# Fitting an antibody to a charged face of a LysR regulator

This site asked a binder to solve two chemical problems at once. Its acidic and basic side chains needed partners to make up for the water they would shed, while its nonpolar patches needed a close fit. The target was a regulatory helix-turn-helix LysR family protein from Actinomycetes, possibly just one domain, and the binder was an antibody Fv.

Target sequence: MTRPSIEQLRIFLAVYRLGSINKAALEIGLSQPTVTAQLRSLEKALGHQLFLRGPRGVRPTAAAEKLADGAGPLVAELEEFLRTAAVEYAG

Starting antibody: VH: EVKLVESGGDLVKPGGSLKLSCAASGFKVRRYRMSWVRQTPDKRLEWVATIYPFGSATYYPDSVKGRFTISRDNAKNTLYLQMSSLKSEDTAMYYCARIMYGDGQTMNYWGQGTTVTVSS VL: DIELTQSPSSLTVTAGEKVTMSCKSSQSLLDDITDNNYLTWYQQKPGQPPKLLIYWADNRYSGVPDRFTGSGSGRDFTLTISSVQAEDLAVYYCQNGYVESPTFGAGTKLELK

Predicted starting complex, target first:
């Protein structure tokens, strides 16, 4: 699906790992409102809620669990490829 | 659909060697952390090896370190456990498992297991 | 190594009863960065491999019935089955995933009268 972006997936995966929009924003280097807006856009594009929001942060839904298990390794592989490509083609 | 099928379990004598296989389908083994976990006759579970994606870092408990080697063949989509210097306490059902994305070493897919018996 | 102590070692109950079992860790499994407790619960029915029930102490894995609830933090964790079904006959294991060397509890065996 081309509507979700890789950047939205990176933001989603950070929120998933850290359990917190605030901590994800700090890790990514974005504002909390930007992270929230990107998550809502991703949820809308996928047609599924990804996090249950509450006073103690966020908890993944079944949809988020499935998305993270599939997309997480793919994003990591892409990032590894890009890291390797930067070394090989540097110059 | 994710599926893991172990094979290669056998009866071996102490000091012997054995190589276990785990054929994977529904995903690429190169992309996931994969583990071997054994279940001894008293039904206790013991982690025995993990291999990481990409750089293929491997980790073992002291009980098997130096005797067991986890590896994978990405072209065959297969995980292996090479066991040597086998002891009676290595007698167990050996499971391969795929580790779930995220922290916590959570194993969300397991094979059916293959039995290794070490007996004189 | 992080040691996990499960209690009781076995339980015998009737269908419909509430069941609670304990997993205690020798070290805290709470990560100060993520605020997650890296404790996993597995169910193993006779003749089957372990099956994931609960991850990060209190997250129910998809497809697991609502009667299963994980709770606790730090060193003390609980698995609760609100109304035991006949199909819940199994051994329940907790697993530490806080460090690179996961360890398992000895299990709690659930039997029905």
């Amino acid at each position: 699906m081309t509507r979700p972006s890789i950047e939205q997936l990176r933001i989603f995966l950070a929120v998933y790992r850290l359990g917190s929009i605030n901590k994800a924003a700090l890790e990514i280097g974005l504002s909390q409102p930007t992270v929230t807006a990107q998550l809502r856009s991703l949820e809308k594009a996928l047609g599924h809620q990804l996090f249950l929001r509450g006073p103690r942060g966020v908890r993944p839904t079944a949809a988020a669990e499935k998305l993270a298990d599939g997309a997480g390794p793919l994003v990591a592989e892409l990032e590894e490829f890009l890291r390797t490509a930067a070394v090989e083609y540097a110059g | 659909e994710v599926k893991l099928v172990e094979s290669g379990g056998d009866l071996v004598k102490p000091g012997g060697s054995l190589k276990l296989s785990c054929a994977a389908s529904g995903f690429k083994v190169r992309r996931y952390r994969m583990s071997w976990v054994r279940q001894t006759p008293d039904k206790r579970l013991e982690w025995v090896a993990t291999i990481y994606p990409f750089g293929s870092a491997t980790y073992y408990p002291d009980s098997v370190k130096g005797r067991f080697t986890i590896s994978r063949d990405n072209a065959k989509n297969t995980l292996y456990l090479q066991m040597s210097s086998l002891k009676s306490e290595d007698t167990a059902m050996y499971y391969c498992a795929r580790i779930m994305y995220g922290d916590g070493q959570t194993m969300n897919y397991w094979g059916q297991g293959t039995t290794v018996t070490v007996s004189s | 190594d992080i040691e996990l102590t499960q209690s009781p070692s076995s339980l015998t109950v009737t269908a419909g009863e509430k069941v609670t079992m304990s997993c205690k860790s020798s070290q805290s499994l709470l990560d100060d960065i993520t605020d997650n407790n890296y404790l996993t619960w597995y169910q193993q029915k006779p003749g089957q491999p372990p099956k994931l029930l609960i991850y990060w102490a209190d997250n129910r894995y998809s497809g697991v019935p609502d009667r299963f609830t994980g709770s606790g933090s730090g060193r003390d964790f609980t698995l609760t089955i609100s109304s035991v079904q006949a199909e819940d006959l199994a051994v329940y294991y907790c697993q530490n995933g806080y460090v690179e060397s996961p360890t398992f509890g000895a299990g709690t065996k659930l039997e029905l009268k």

All structures and outcomes here were computed, not measured in a lab. Numbering runs sequentially along each chain rather than following an antibody scheme.

In the starting model, heavy-chain arginines met the target's D69 and E77, and heavy-chain Y101 lay against helical residues including the target's L13, Y16 and A68. Light-chain aspartates paired with the target's K23 and R59. Each mutant was built on and compared with the incumbent, the best design so far.

1. Heavy-chain R98→E reversed the charge of a residue that formed a salt bridge with the target's D69. My guess from the prediction was that it greatly weakened binding. No reliable pose emerged, probably because an attraction had become a repulsion between acids. The starting design stayed.

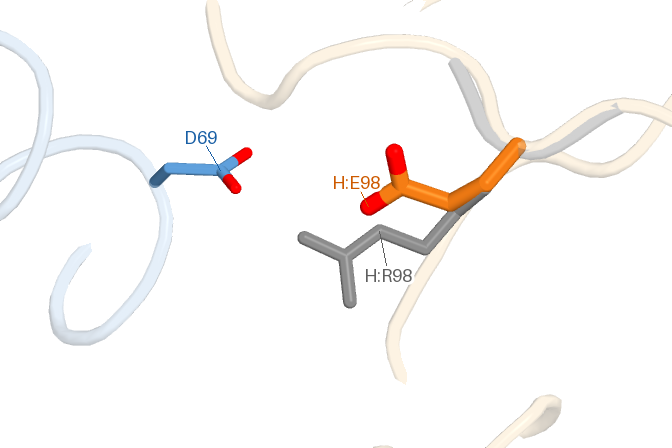
Heavy-chain R98→E overlaid on the earlier pose near target D69, with the old side chain gray, the new one orange and target residues blue. Only one of the repeated predictions is pictured each time, with dashes for its possible hydrogen bonds; the description keeps to bonds found in a majority of the models.

2. Heavy-chain D103→P replaced a CDR-H3 aspartate that had no lasting target contact. In a word, the prediction was better. Proline rested against the target's R17, and light-chain W56 gained contact with the target's P60. Proline may have steadied the loop while adding nonpolar surface. This mutant became the incumbent.

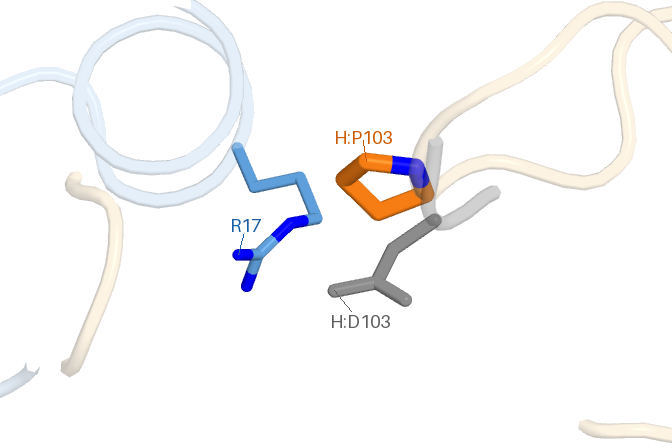
Heavy-chain D103→P beside target R17.

3. Heavy-chain Y32→P and P103→M came with light-chain Y55→E. Y32, in CDR-H1, had touched the target's P73 and hydrogen-bonded to its D69 backbone, while P103 met its R17 and framework Y55 its E65. Predicted binding showed a large loss relative to the incumbent. The model found no dependable pose. Placing an acid beside the target's E65 was one possible cause among several.

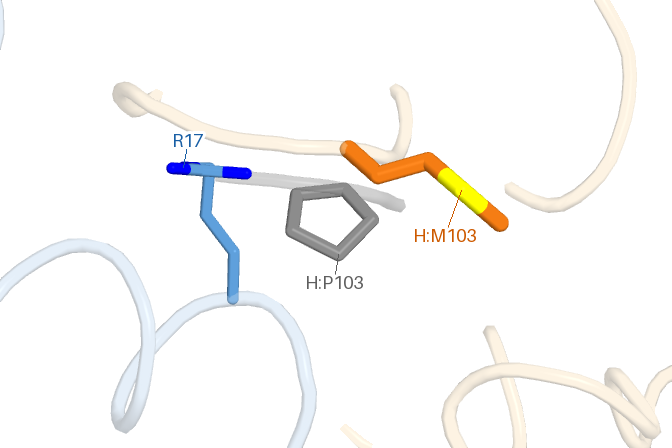
Heavy-chain P103→M overlaid on the earlier pose near target R17.

4. Light-chain T34→S removed a methyl group from a CDR-L1 residue touching the target's L18. It likely left modelled complex formation about the same. Serine kept the contact, suggesting that the methyl mattered little. The incumbent retained threonine.

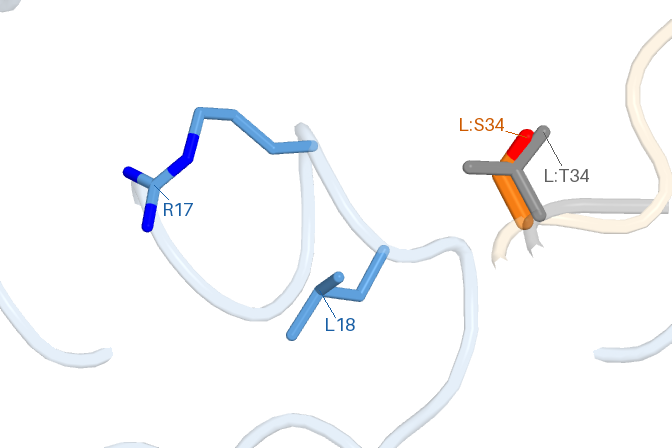
Light-chain T34→S beside target R17 and L18.

5. Heavy-chain Y101→E joined light-chain D32→Y and Y61→F. Y101, in CDR-H3, had nestled among the target's L13, Y16, R17, A68, G72 and P73, hydrogen-bonding to R17 and, through its own backbone, to D69. D32 had grazed the target's K23, and Y61 had leaned on its E65. Compared with the incumbent, these replacements produced much looser predicted binding. The pose was uncertain, plausibly because glutamate suited tyrosine's largely nonpolar surroundings poorly, though its effect was not isolated.

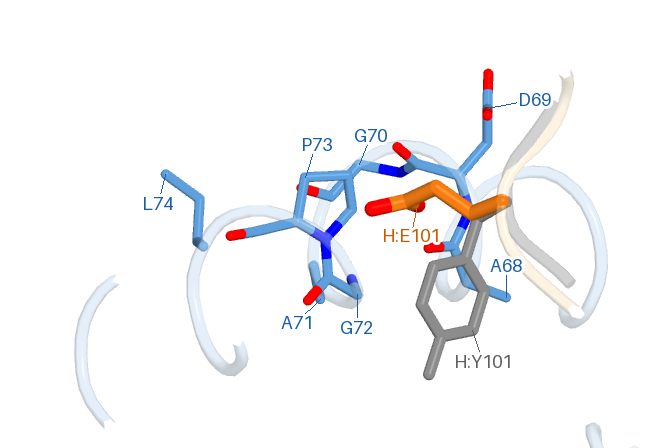
Heavy-chain Y101→E overlaid on the earlier pose near target residues A68 through L74.

6. Consider heavy-chain Y101→W alone, which put a larger ring among those same target residues. It worsened predicted binding sharply. Tryptophan kept most contacts, including the backbone bond to the target's D69, but neither touched nor hydrogen-bonded to its R17. An aromatic ring was apparently insufficient without tyrosine's shape and hydroxyl.

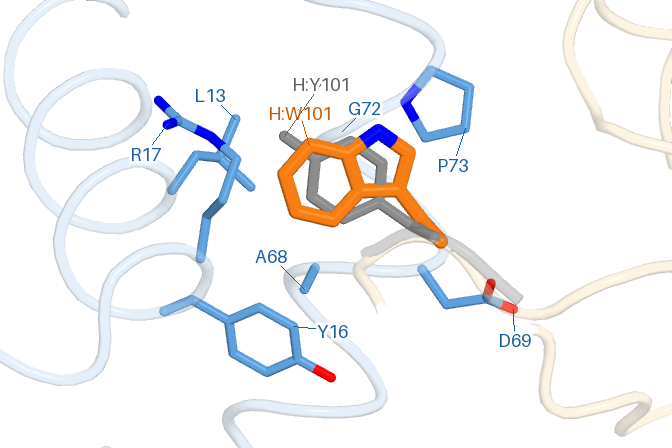
Heavy-chain Y101→W among target residues including L13, Y16, R17 and D69.

7. Light-chain T34→Y, Y61→F and S62→A came together. T34 had touched the target's L18, while in CDR-L2, Y61 lay against its E65 and S62 hydrogen-bonded to that acid. My reading of the prediction was that binding weakened greatly. No trustworthy pose remained to separate the effect of added bulk from that of the lost CDR-L2 hydroxyls.

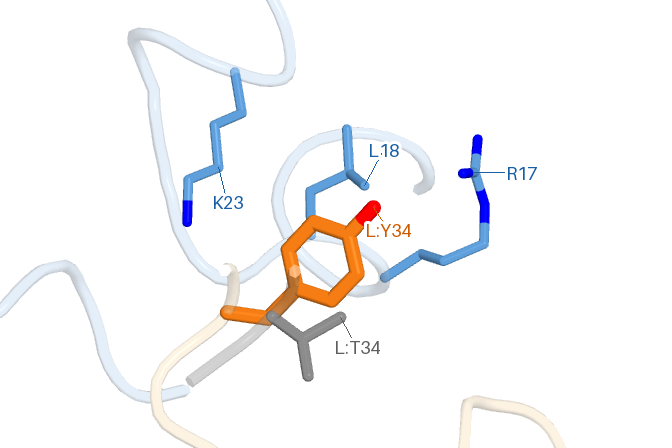
Light-chain T34→Y near target R17, L18 and K23.

8. Heavy-chain M100→R replaced a CDR-H3 methionine that only brushed the target's Y16, E65 and D69. If I had to sum up the prediction in a word, it would be neutral. Arginine hydrogen-bonded to the target's Y16 and formed a salt bridge with its E65, and light-chain D35 gained a backbone bond to its R56. However, light-chain S62 lost its bonds to E65, so the changes may have cancelled. The incumbent stayed.

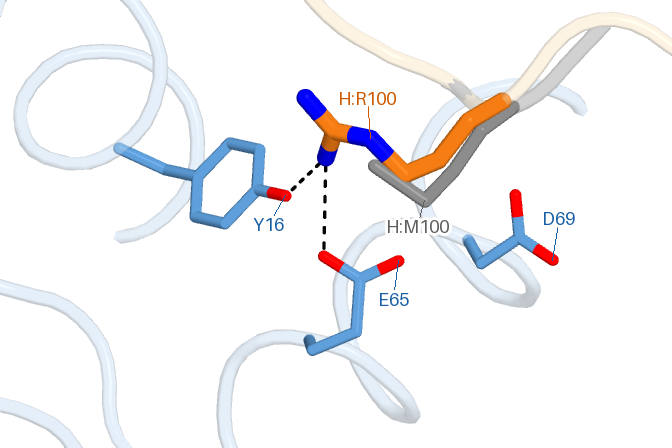
Heavy-chain M100→R near target Y16, E65 and D69.

9. Heavy-chain Y32→W and Y101→H, with light-chain S62→R, altered the tyrosines contacting the target's D69 and P73 and the serine bonded to its E65. For binding to the target, the computed result was a large loss. The antibody had no well-defined placement. Histidine may have filled Y101's space poorly, but either bulkier replacement could also have interfered.

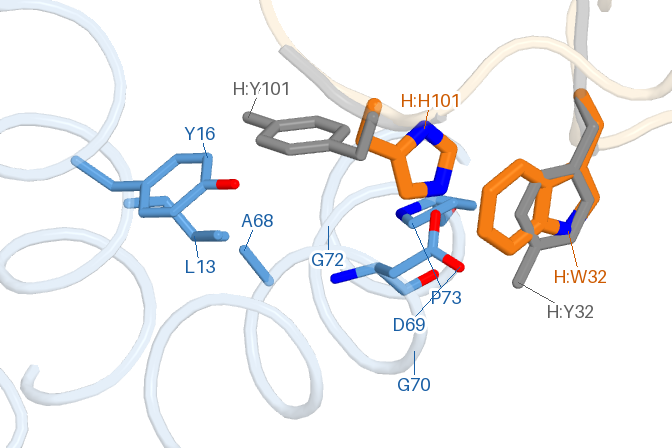
Heavy-chain Y101→H and Y32→W overlaid on the earlier pose near target residues including Y16, D69 and P73.

10. Light-chain N36→R lengthened a CDR-L1 residue that had no persistent target contact in the incumbent. By the model's account, it likely favored complex formation. Arginine hydrogen-bonded to the backbone of the target's Y16 and R17, presumably reaching carbonyl oxygens more readily than asparagine could. This mutant became the incumbent.

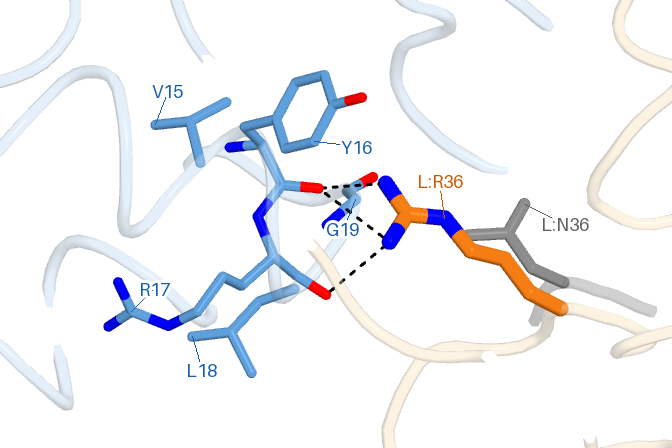
Light-chain N36→R beside target residues V15 through G19.

11. Heavy-chain R30→F replaced a CDR-H1 arginine paired with the target's E77. Compared with the incumbent, it produced looser predicted binding. Phenylalanine merely grazed the acid, and the missing salt bridge probably explained the loss.

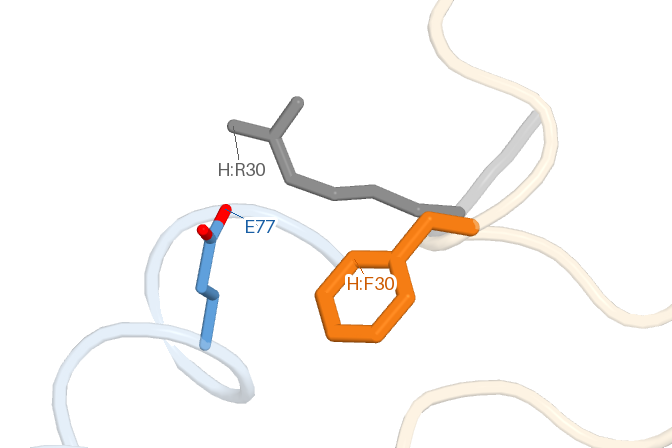
Heavy-chain R30→F beside target E77.

12. Consider heavy-chain F54→L with light-chain R36→K and N59→L. F54, in CDR-H2, had covered the target's A76, E77 and E80; R36 had bonded to its Y16 and R17 backbone; and N59, in CDR-L2, had touched its R59. Together they worsened predicted binding greatly. Heavy-chain L54 lost E77, and light-chain K36 lost the backbone bonds. Light-chain L59 added the target's P60, while light-chain W56 let go of it. Any of these losses could have contributed.

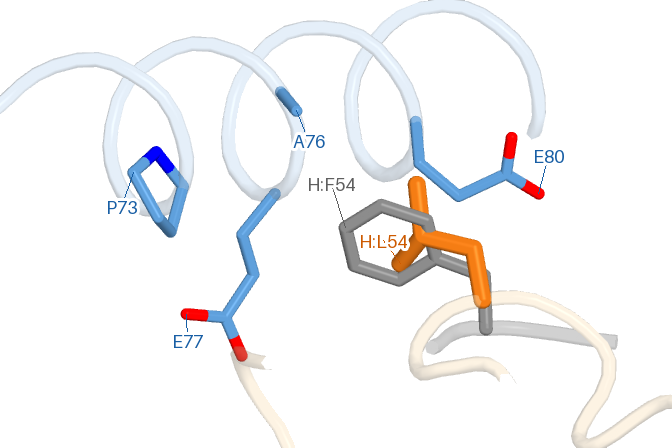
Heavy-chain F54→L near target P73, A76, E77 and E80.

13. Heavy-chain Y32→H shrank the residue that touched the target's P73 and bonded to its D69 backbone. My guess from the model was that binding stayed roughly unchanged. Histidine kept only P73. Heavy-chain Y101 and N108 also lost their bonds to D69, and Y101 lost P73, while light-chain D35 gained the target's R56. The contacts did not readily explain this tolerance. The incumbent kept tyrosine.

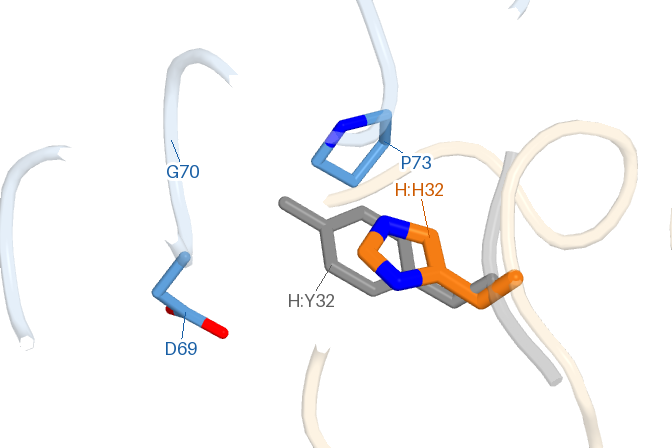
Heavy-chain Y32→H near target D69, G70 and P73.

14. Heavy-chain M100→R returned alongside light-chain I33→E and N59→L. M100 had skimmed the target's Y16, E65 and D69, I33's backbone had bonded to its K23, and N59 had touched its R59. In a word, the computed outcome was better. Heavy-chain R100 again engaged the target's Y16 and E65, light-chain E33 kept the backbone bond, and light-chain L59 spanned the target's R59 and P60. Heavy-chain P103 regained a lapsed contact with R17, while light-chain S62 lost its backbone bond to E65. Broader packing and an acid near K23 may have helped, but no replacement could be credited alone. All three entered the incumbent.

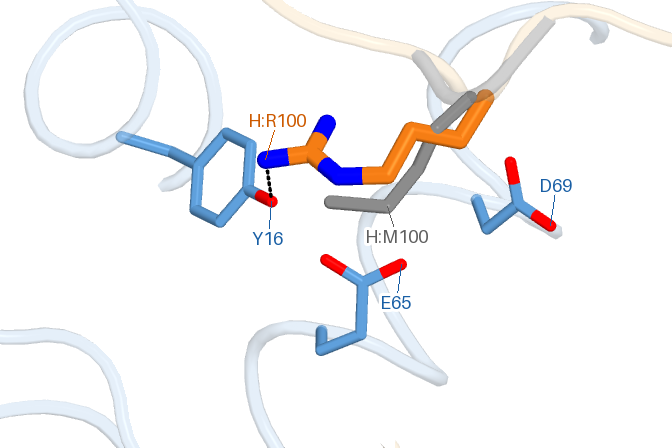
Heavy-chain M100→R beside target Y16, E65 and D69.

15. Heavy-chain Y101→W and G102→K came with light-chain T34→S. Y101 had held its broad patch, including the target's R17, while G102 grazed its Y16 and T34 touched its L18. Predicted binding showed a large loss against the incumbent. No credible pose emerged. Tryptophan had already fared badly alone, and lysine may have further strained the loop.

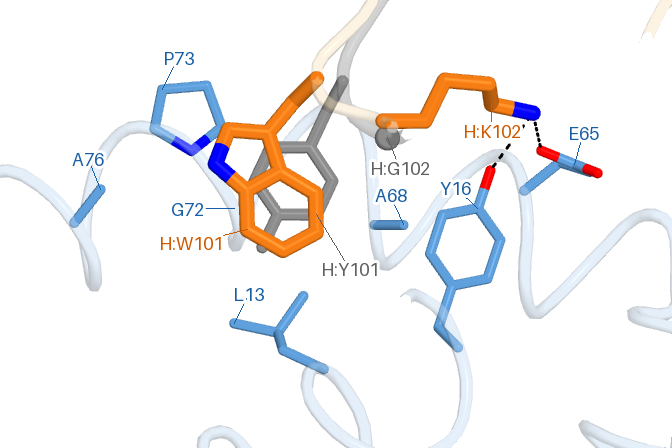
Heavy-chain Y101→W and G102→K near target residues including L13, Y16, E65 and P73.

16. Heavy-chain F54→L joined light-chain T34→S and V99→T. F54 had covered the target's A76, E77 and E80, T34 had met its L18, and V99, in CDR-L3, had no stable contact. The combination likely disfavored modelled complex formation. Leucine kept only E80, serine merely brushed L18 and K23, and threonine stayed unengaged. Heavy-chain Y101 also lost its hydrogen bond to the target's R17. That loss and the reduced packing were plausible causes.

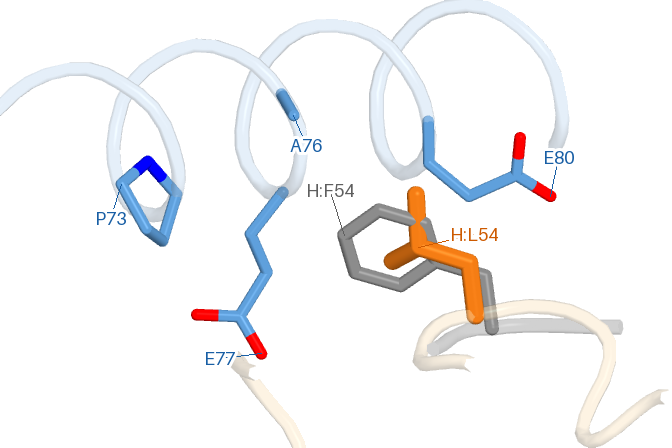
Heavy-chain F54→L beside target P73, A76, E77 and E80.

17. Heavy-chain M107→F changed a CDR-H3 residue with no sustained target contact. It produced predicted binding about equivalent to the incumbent's. Phenylalanine made no lasting contact either, which probably explained the indifference, and methionine stayed.

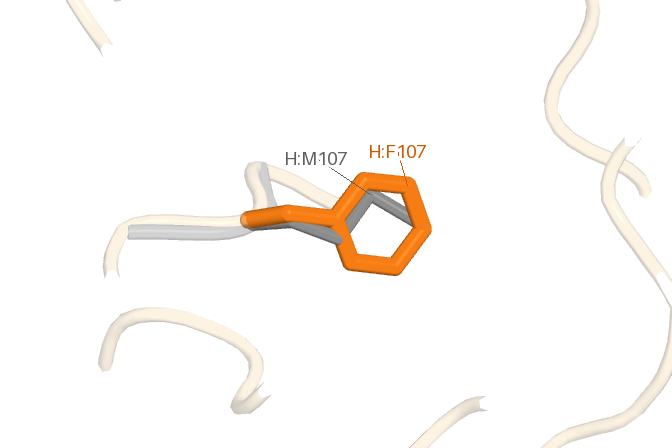
Heavy-chain M107→F, with no target residue close enough to draw.

The best design was mutant 14, carrying heavy-chain M100→R and D103→P with light-chain I33→E, N36→R and N59→L. It was predicted to bind far better than the start, with a confidently modelled interface.

Final antibody: VH: EVKLVESGGDLVKPGGSLKLSCAASGFKVRRYRMSWVRQTPDKRLEWVATIYPFGSATYYPDSVKGRFTISRDNAKNTLYLQMSSLKSEDTAMYYCARIRYGPGQTMNYWGQGTTVTVSS VL: DIELTQSPSSLTVTAGEKVTMSCKSSQSLLDDETDRNYLTWYQQKPGQPPKLLIYWADLRYSGVPDRFTGSGSGRDFTLTISSVQAEDLAVYYCQNGYVESPTFGAGTKLELK

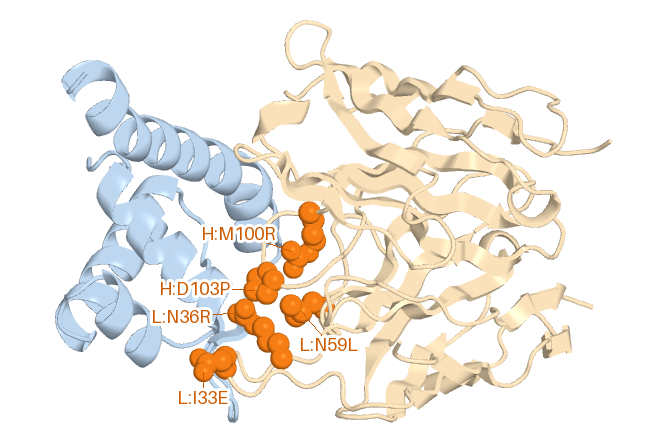
The final complex, with the target pale blue, the binder pale orange and side chains that differ from the start as orange spheres.

The predictions favored tyrosine at heavy-chain 101, where it combined broad packing with a hydrogen bond to the target's R17. They also favored arginines facing the target's acids, most clearly heavy-chain R98 at D69 and R30 at E77. Heavy-chain R31 also paired with E77 but was never varied, and heavy-chain R100 at E65 accompanied a gain only alongside light-chain E33 and L59. Around the target's Y16 and R17, proline at heavy-chain 103 and arginine at light-chain 36 each helped on its own.

The predictions argued against an acid facing the target's D69, a nonpolar ring at heavy-chain 30, and even an aromatic substitute for heavy-chain Y101. Keeping heavy-chain F54 and light-chain Y61 also looked prudent, although that evidence came only from combined replacements.